User: The target is a DUF35 domain-containing protein from Actinomycetes, possibly a single domain of it. Where does my minibinder sit?

Target: MKIPDQSTLYEGIADRPRLRGNACSACGRVYFPPLAIGCEKCGASETHLRPESLAASGTVYSLAQVHLHRGKTPAPFTIAEIQLDAGPLIRATLAPAAAHVRIGDRVSAEWAVVRTEDNGDELVEPVFTASSTAAVTTNGAHS

Starting binder: SLLALDGADLRVRRARPVDADDDEDALLELEHVPGIVLEPDDDEVETTLSWRDPRDGEERSLRVTMRLDRDGTLRGTDVRTGRRYRFERVPAPR

Predicted complex (target, then binder):
């Protein structure tokens, strides 16, 4: 069974990952990760922050390729700033197959296995790759 | 991803060459290049930054070894040329 490795950030298993964000009911700004204390744009309190499911698709704004570091994450890997269609500018890792992606390219998330539990369950996270299909018609589908 | 939500998020706005800090043509306008993520125990990372220069719309890249000093100064050295930069960071959201 596939289980999101961070269930507070990623919705349950569907064909494509969806992100658990929130939106300010006072000014409409959308956030991911969701804010806890209040709206950074307009200052509205926590009570104005409403959960919102976000499609994990957007446009690459900028890139950082990590070649070497002393951390535990194996290099090389690529970090992108992605302008989500839903509004937030987020940071995410690109899939290895998407290393050729450039600024301005369309990307969307797919599930990737982080590890397999002893009982055979797979912990999964969203990883962004180049959008190989032109259609975005299934974005809003509920499970 | 492992780095989307973890580590120190060091988003950079500008890079100023140390040896030419009064040369506006040598200044790099990075704006919203993805921050260097320093995992616990990281003090140095080699990365290639790619961004769109807001002044002329041109795509640029820089391969740099970056380090965060104890005083909070983010510095880097261009791997190809050895040119040293002082980086201005974008404040973290709060």
């Amino acid at each position: 069974m596939k289980i999101p490795d961070q269930s507070t950030l990623y919705e349950g298993i569907a064909d494509r990952p969806r992100l658990r964000g929130n939106a300010c009911s006072a000014c409409g700004r959308v956030y991911f990760p969701p804010l806890a204390i209040g709206c950074e744009k307009c200052g509205a309190s926590e009570t104005h922050l409403r959960p919102e499911s976000l499609a994990a698709s957007g446009t690459v704004y900028s890139l950082a390729q990590v070649h070497l570091h002393r951390g535990k994450t194996p290099a090389p890997f690529t970090i992108a700033e992605i302008q989500l269609d839903a509004g937030p500018l987020i940071r995410a890792t690109l899939a290895p197959a998407a290393a050729h992606v450039r600024i301005g390219d369309r990307v969307s998330a797919e599930w990737a296995v982080v590890r397999t539990e002893d009982n055979g369950d797979e912990l999964v996270e969203p990883v962004f790759t180049a959008s190989s299909t032109a259609a975005v018609t299934t974005n809003g589908a509920h499970s | 991803s492992l780095l989307a939500l973890d580590g120190a998020d060091l988003r950079v706005r500008r890079a100023r060459p140390v040896d030419a800090d009064d040369d506006e043509d040598a200044l790099l306008e990075l704006e919203h290049v993805p921050g260097i993520v320093l995992e616990p125990d990281d003090d140095e990372v080699e990365t290639t930054l790619s961004w769109r220069d807001p002044r002329d719309g041109e795509e640029r890249s820089l391969r740099v070894t970056m380090r965060l000093d104890r005083d909070g100064t983010l510095r880097g050295t261009d791997v190809r040329t050895g040119r040293r930069y002082r980086f201005e960071r974008v404040p973290a959201p709060r």

Advisor: Its second strand pairs with the target strand running from Leu63 to Leu68, while binder Pro34 nestles among target Ser62 to Ala64 and Ile79 to Glu81, near Arg91. All structures and binding outcomes here are predicted from modelled interfaces, not measured.

User: The first trial makes the substitutions L3I, E46A, T48S and R63M. What happens?

Advisor: Binder Leu3 hydrogen-bonds through its backbone to target Arg91, and binder Glu46, Thr48 and Arg63 surround target His67. Predicted affinity falls. Strand pairing survives, but the Arg91 bond goes and Ala46 loses packing against target His67 and Leu68. Either loss may contribute.

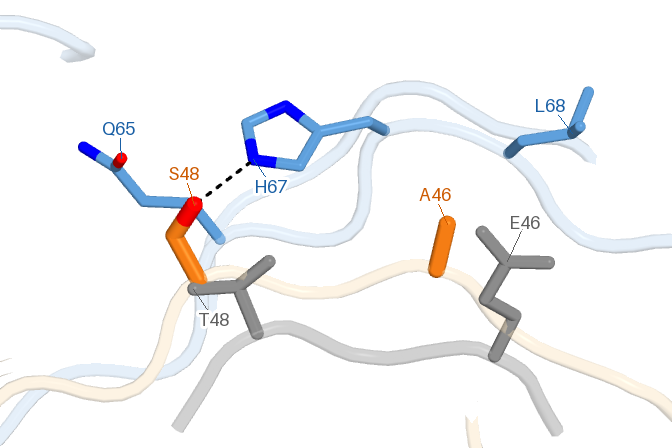
T48S and E46A beside target Gln65, His67 and Leu68, with old side chains gray, new ones orange and target residues blue. Throughout, dashed lines are the polar contacts of just the one model drawn; the text follows the consensus of the predictions, so the two can differ.

User: What about E31D, P34A, E46S and R94F?

Advisor: Binder Pro34 and Glu46 make the contacts just described, while Glu31 grazes target Tyr61 and Arg94 target Glu40. Predicted affinity holds steady. Ala34 keeps only target Ile79, but Asp31 hydrogen-bonds to Tyr61, perhaps compensating. The start remains the running best.

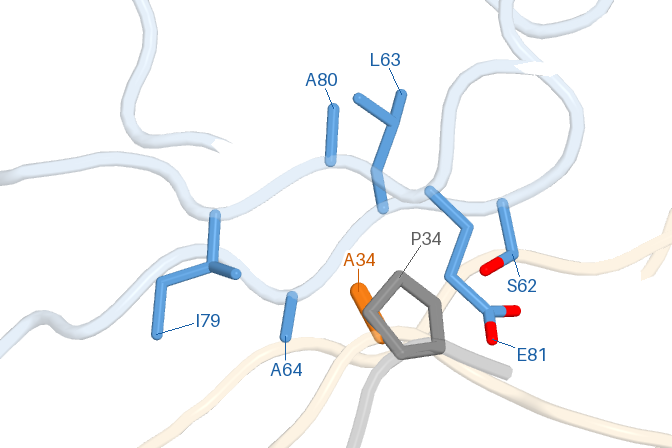
P34A among target Ser62, Ala64, Ile79 and Glu81.

User: And L5H with G35I?

Advisor: Both binder residues lightly touch target Arg91, and Gly35 also brushes target Ile79. Predicted affinity rises sharply, and both substitutions carry forward. His5 stays peripheral, but the Ile35 backbone hydrogen-bonds to Arg91. Binder Leu10 now meets Arg91 too, and binder Ile36 reaches target His69 and Phe77. Replacing flexible glycine may settle the loop, though neither substitution is tested alone.

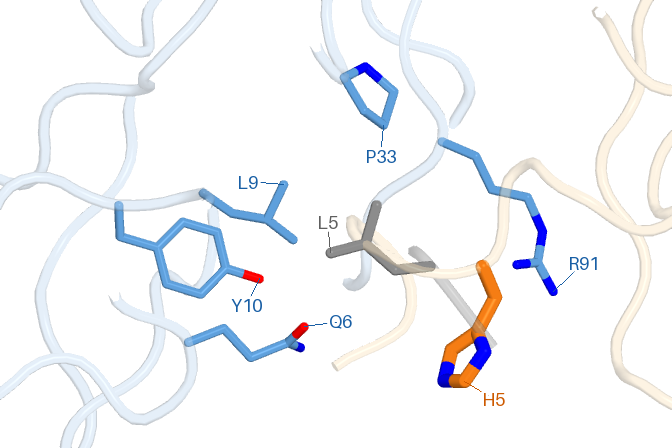
L5H near target Tyr10, Pro33 and Arg91.

User: How do E31R, D43V, V45T and R52Y fare?

Advisor: Binder Glu31 now hydrogen-bonds to target Tyr61, and Val45 rests on target His69. Asp43 and Arg52 skim target Arg70 and Ile103, respectively. There is a large fall in predicted affinity. Tyr52 gains packing, but the Tyr61 bond disappears and binder Thr45 and Ile36 loosen from His69, which may outweigh it.

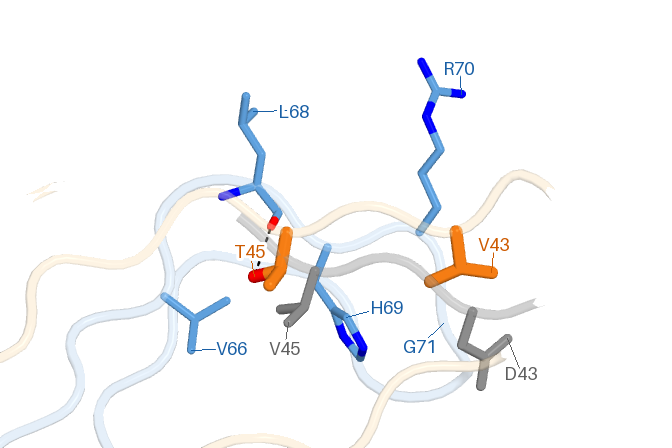
V45T and D43V beside target Leu68, His69 and Arg70.

User: What do E31F and I35F do?

Advisor: They replace the binder residues bonded to target Tyr61 and Arg91. Predicted affinity falls steeply. Both hydrogen bonds vanish, possibly because the loop shifts to accommodate the rings.

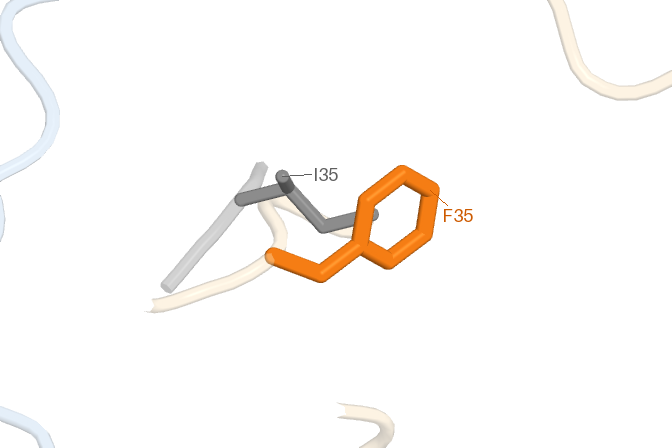
I35F on the binder, with no target residue close enough to draw.

User: Consider D6V, E31M, D42Y and E46L.

Advisor: Binder Asp6 has no stable partner, Glu31 and Asp42 bond to target Tyr61 and Arg70 respectively, and Glu46 pairs with the target strand. Predicted affinity falls a long way. Leu46 preserves the pairing and Val6 finds target Ile90, but Met31 and Tyr42 disengage, and binder Arg11 loses its salt bridge to target Glu81. These losses may add up.

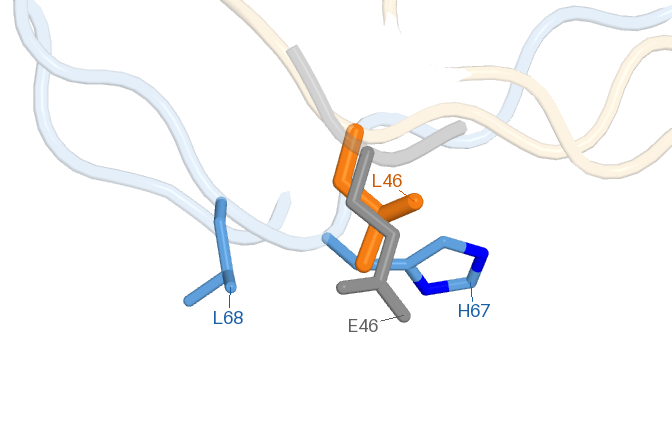
E46L against target His67 and Leu68.

User: What of L10I and L49Y?

Advisor: Binder Leu10 leans on target Arg91, and Leu49 grazes target Leu63 and Ala64. Predicted affinity falls. Tyr49 settles against Ala64, but Ile10 withdraws from Arg91 and binder Ile35 loses its bond there, a plausible cost.

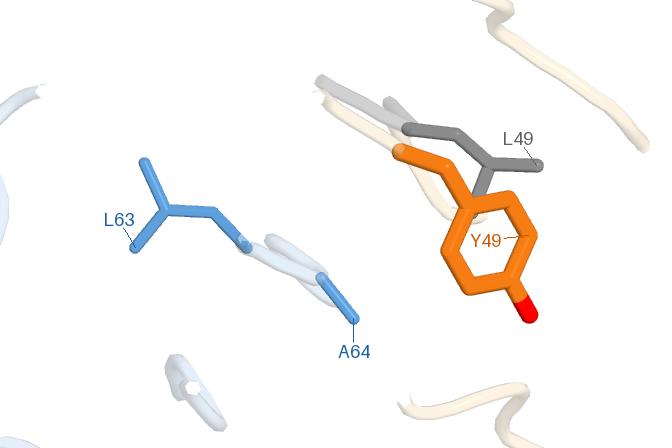
L49Y beside target Leu63 and Ala64.

User: And L3F with A4K?

Advisor: Binder Leu3 sits loosely near target Tyr10 and Arg91, and Ala4 makes no lasting contact. Predicted affinity is essentially unchanged. Phe3 lies against Arg91 while Lys4 stays free, suggesting a tolerant segment. Neither is kept.

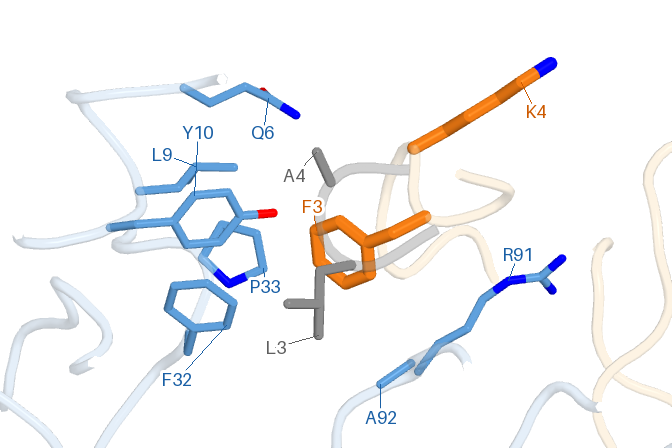
L3F and A4K near target Tyr10, Phe32 and Arg91.

User: What follows from P34E and R63H?

Advisor: Binder Pro34 fills the patch around target Ile79, Glu81 and Arg91, and Arg63 touches target His67. The fall in predicted affinity is large. His63 keeps its contact. Glu34 forms a salt bridge with Arg91 but lies near the negative Glu81, and binder Ile35 loses its backbone bond. Repulsion and a looser loop are likely contributors.

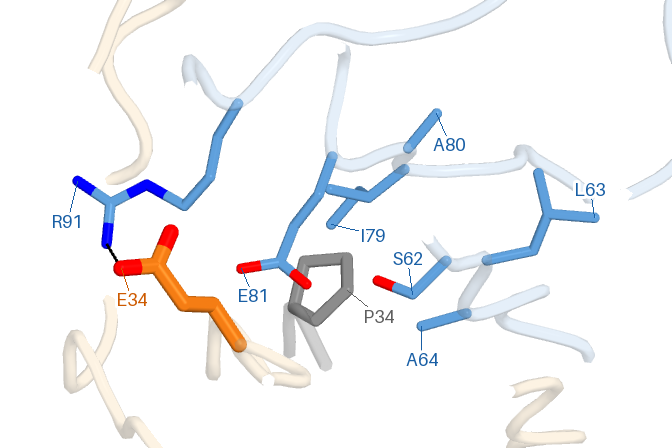
P34E among target Ile79, Glu81 and Arg91.

User: How about E31V and I36T?

Advisor: Binder Glu31 bonds to target Tyr61, and Ile36 contacts target His69, Phe77 and Ile79. Predicted affinity hardly moves, so the running best stands. Thr36 meets target Val66 and Phe77, while Val31 gives up the Tyr61 bond, which therefore seems dispensable.

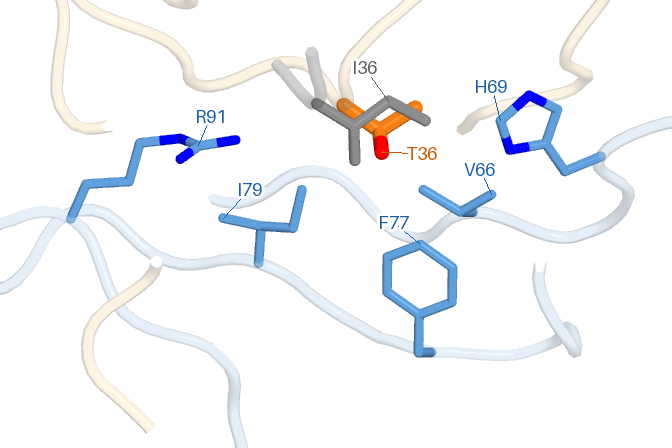
I36T near target Val66, His69, Phe77 and Ile79.

User: Take L2A, E31A, V45A and E46D.

Advisor: Binder Leu2 brushes target Arg91 and Ala92, while Glu31, Val45 and Glu46 engage target Tyr61, His69 and the His67–Leu68 pair, respectively. Predicted affinity stays level, and nothing carries forward. Ala45 still touches His69 and Asp46 keeps the backbone pairing, which may matter more than side-chain length.

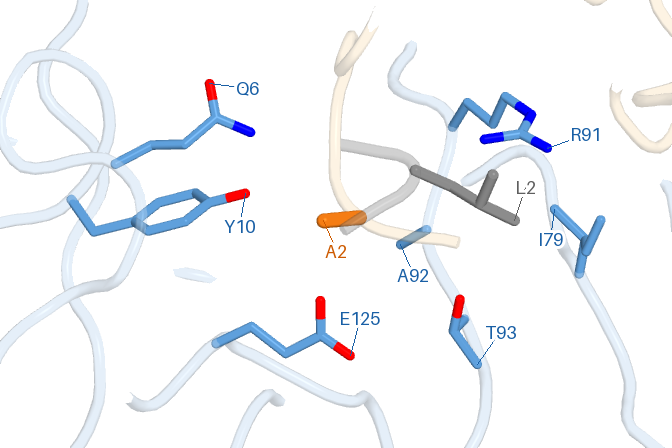
L2A near target Arg91, Thr93 and Glu125.

User: What happens with R11Y, I36P, T47V and S50R?

Advisor: Binder Arg11 forms a salt bridge with target Glu81, and Ile36 lies against target His69, Phe77 and Ile79. Thr47 and Ser50 hydrogen-bond to the target backbone at Gln65 and Leu63. Predicted affinity rises, making this the running best.

Tyr11 rests against Glu81, and Pro36 covers target Val66, Phe77 and Ile79. Val47 trades a hydrogen bond for packing along target Ala64 to Val66. Arg50 keeps its pairing, lies along Leu63 and bonds to Gln65. Better nonpolar contact and a stiffer loop may help, but the four share the credit.

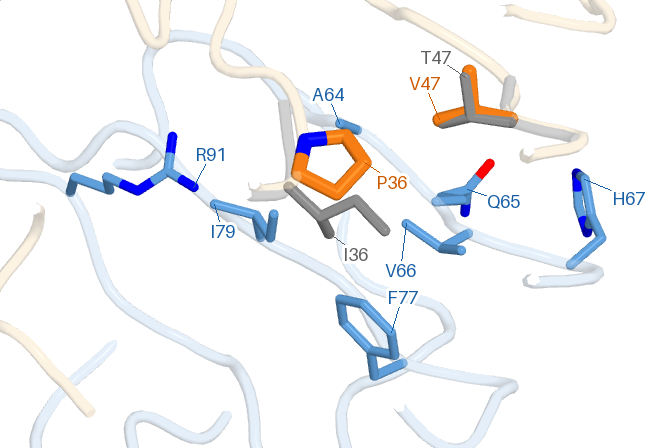
I36P and T47V beside target Ala64, Val66, Phe77 and Ile79.

User: And D43M, V47K, L49N and R94H?

Advisor: Binder Asp43 touches target His69, Val47 and Leu49 share target Ala64, and the Arg94 backbone bonds to target Arg29. Predicted affinity falls heavily. Met43 disengages, Asn49 and His94 keep only faint contacts, and Lys47 loses target Gln65. Polar side chains probably suit the surface at target Ala64 and Val66 poorly, though binder Glu44 also unpairs from target Arg70.

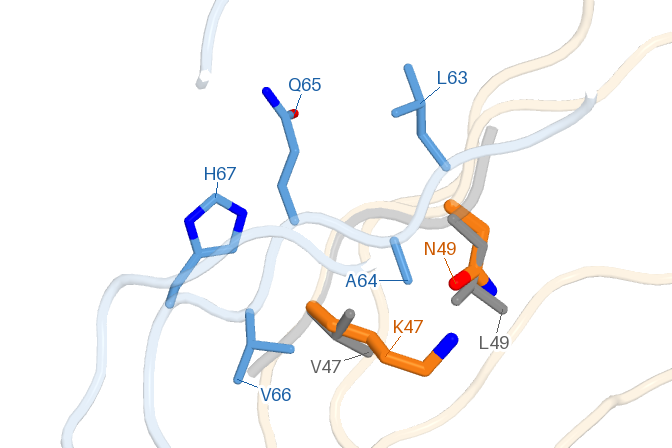
V47K and L49N along target Leu63 to His67.

User: How do L3I and E31A compare?

Advisor: Binder Leu3 now contacts target Leu9 and Pro33, and Glu31 bonds to target Tyr61. Predicted affinity is much the same, so neither is adopted. Ile3 shifts to target Phe32 and Ala31 lets go, again suggesting that bond is optional.

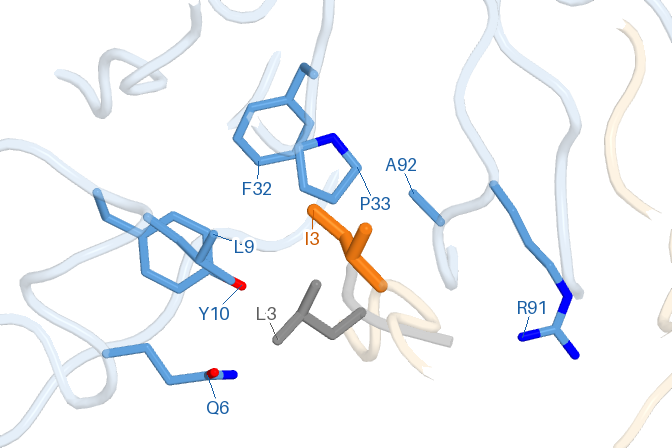
L3I near target Leu9, Phe32 and Pro33.

User: What about A4Y and P34F?

Advisor: Binder Ala4 skims target Arg91, and Pro34 sits against target Ile79 and Glu81. Predicted affinity falls sharply. Tyr4 stays marginal and Phe34 touches more of the target, yet binder Leu10 loses its backbone bond to Arg91, and binder Leu2 leaves target Tyr10 and Phe128. The added bulk may displace neighbouring loops.

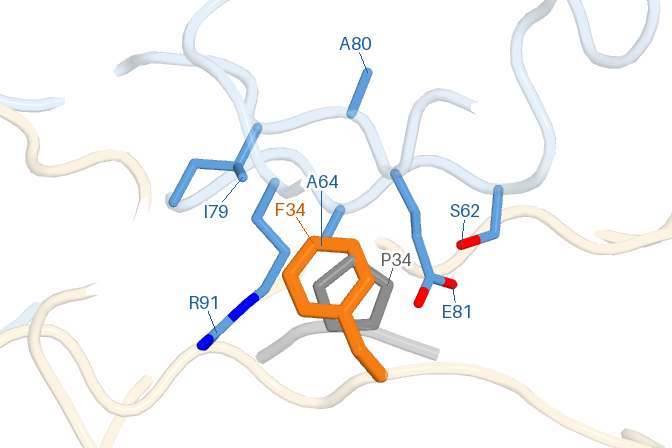
P34F among target Ala64, Ile79, Glu81 and Arg91.

User: Consider S1M, I35V, D43L and R52D.

Advisor: Binder Ser1 grazes target Glu125, Ile35 bonds to target Arg91, and Asp43 and Arg52 rest on target His69 and Ile103. Here predicted affinity falls. Met1 remains loose and Val35 keeps the bond. Leu43 moves to target Arg70, binder Glu44 loses its pairing there, and Asp52 scarcely reaches Ile103, so weakened strand ends may be responsible.

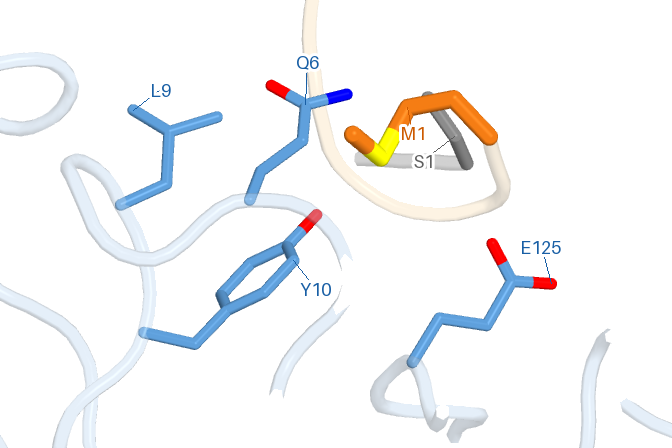
S1M near target Gln6, Tyr10 and Glu125.

User: What do P34I and E59D give?

Advisor: Binder Pro34 contacts target Ile79 and Glu81, and Glu59 touches target Ile103. A large fall in predicted affinity follows. Ile34 retains its partners and adds target Arg91, while Asp59 forms a salt bridge with target Arg102. However, binder Leu10 loses its hold on Arg91, perhaps because the loop changes shape without proline.

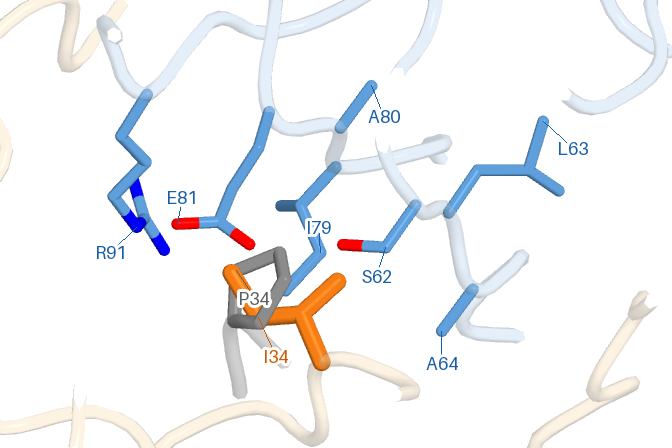
P34I beside target Ile79, Glu81 and Arg91.

User: Which design is best overall, and what does this target want?

Advisor: The best carries L5H, R11Y, G35I, I36P, T47V and S50R. Its interface is confidently modelled, and its predicted affinity is far above the start's.

Final binder: SLLAHDGADLYVRRARPVDADDDEDALLELEHVPIPVLEPDDDEVEVTLRWRDPRDGEERSLRVTMRLDRDGTLRGTDVRTGRRYRFERVPAPR

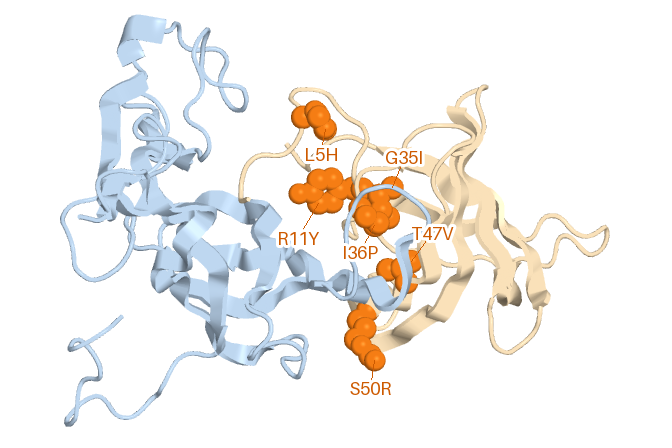
The final complex, with the target pale blue, the binder pale orange and substituted side chains as orange spheres.

The predictions favor a binder strand whose backbone pairs through positions 44, 46, 48 and 50 with target Leu63 to Arg70. Along it, they favor nonpolar Val47 and Leu49 by target Ala64, Thr48 at target His67, and Arg50 reaching target Gln65. In the binder's loop, they favor compact Pro34 against target Ile79 and Glu81, Ile35 offering its backbone to target Arg91, and Pro36 on the hydrophobic patch around target Phe77. Binder Leu10 also holds Arg91.

Binder positions 3, 31 and 46 appear more tolerant. The predictions disfavor larger or acidic residues at 34, an aromatic ring at 35, and lysine at 47 with asparagine at 49. Since every trial combines substitutions, these preferences are inferences, but they point toward preserving the strand pairing and the backbone bonds to target Arg91.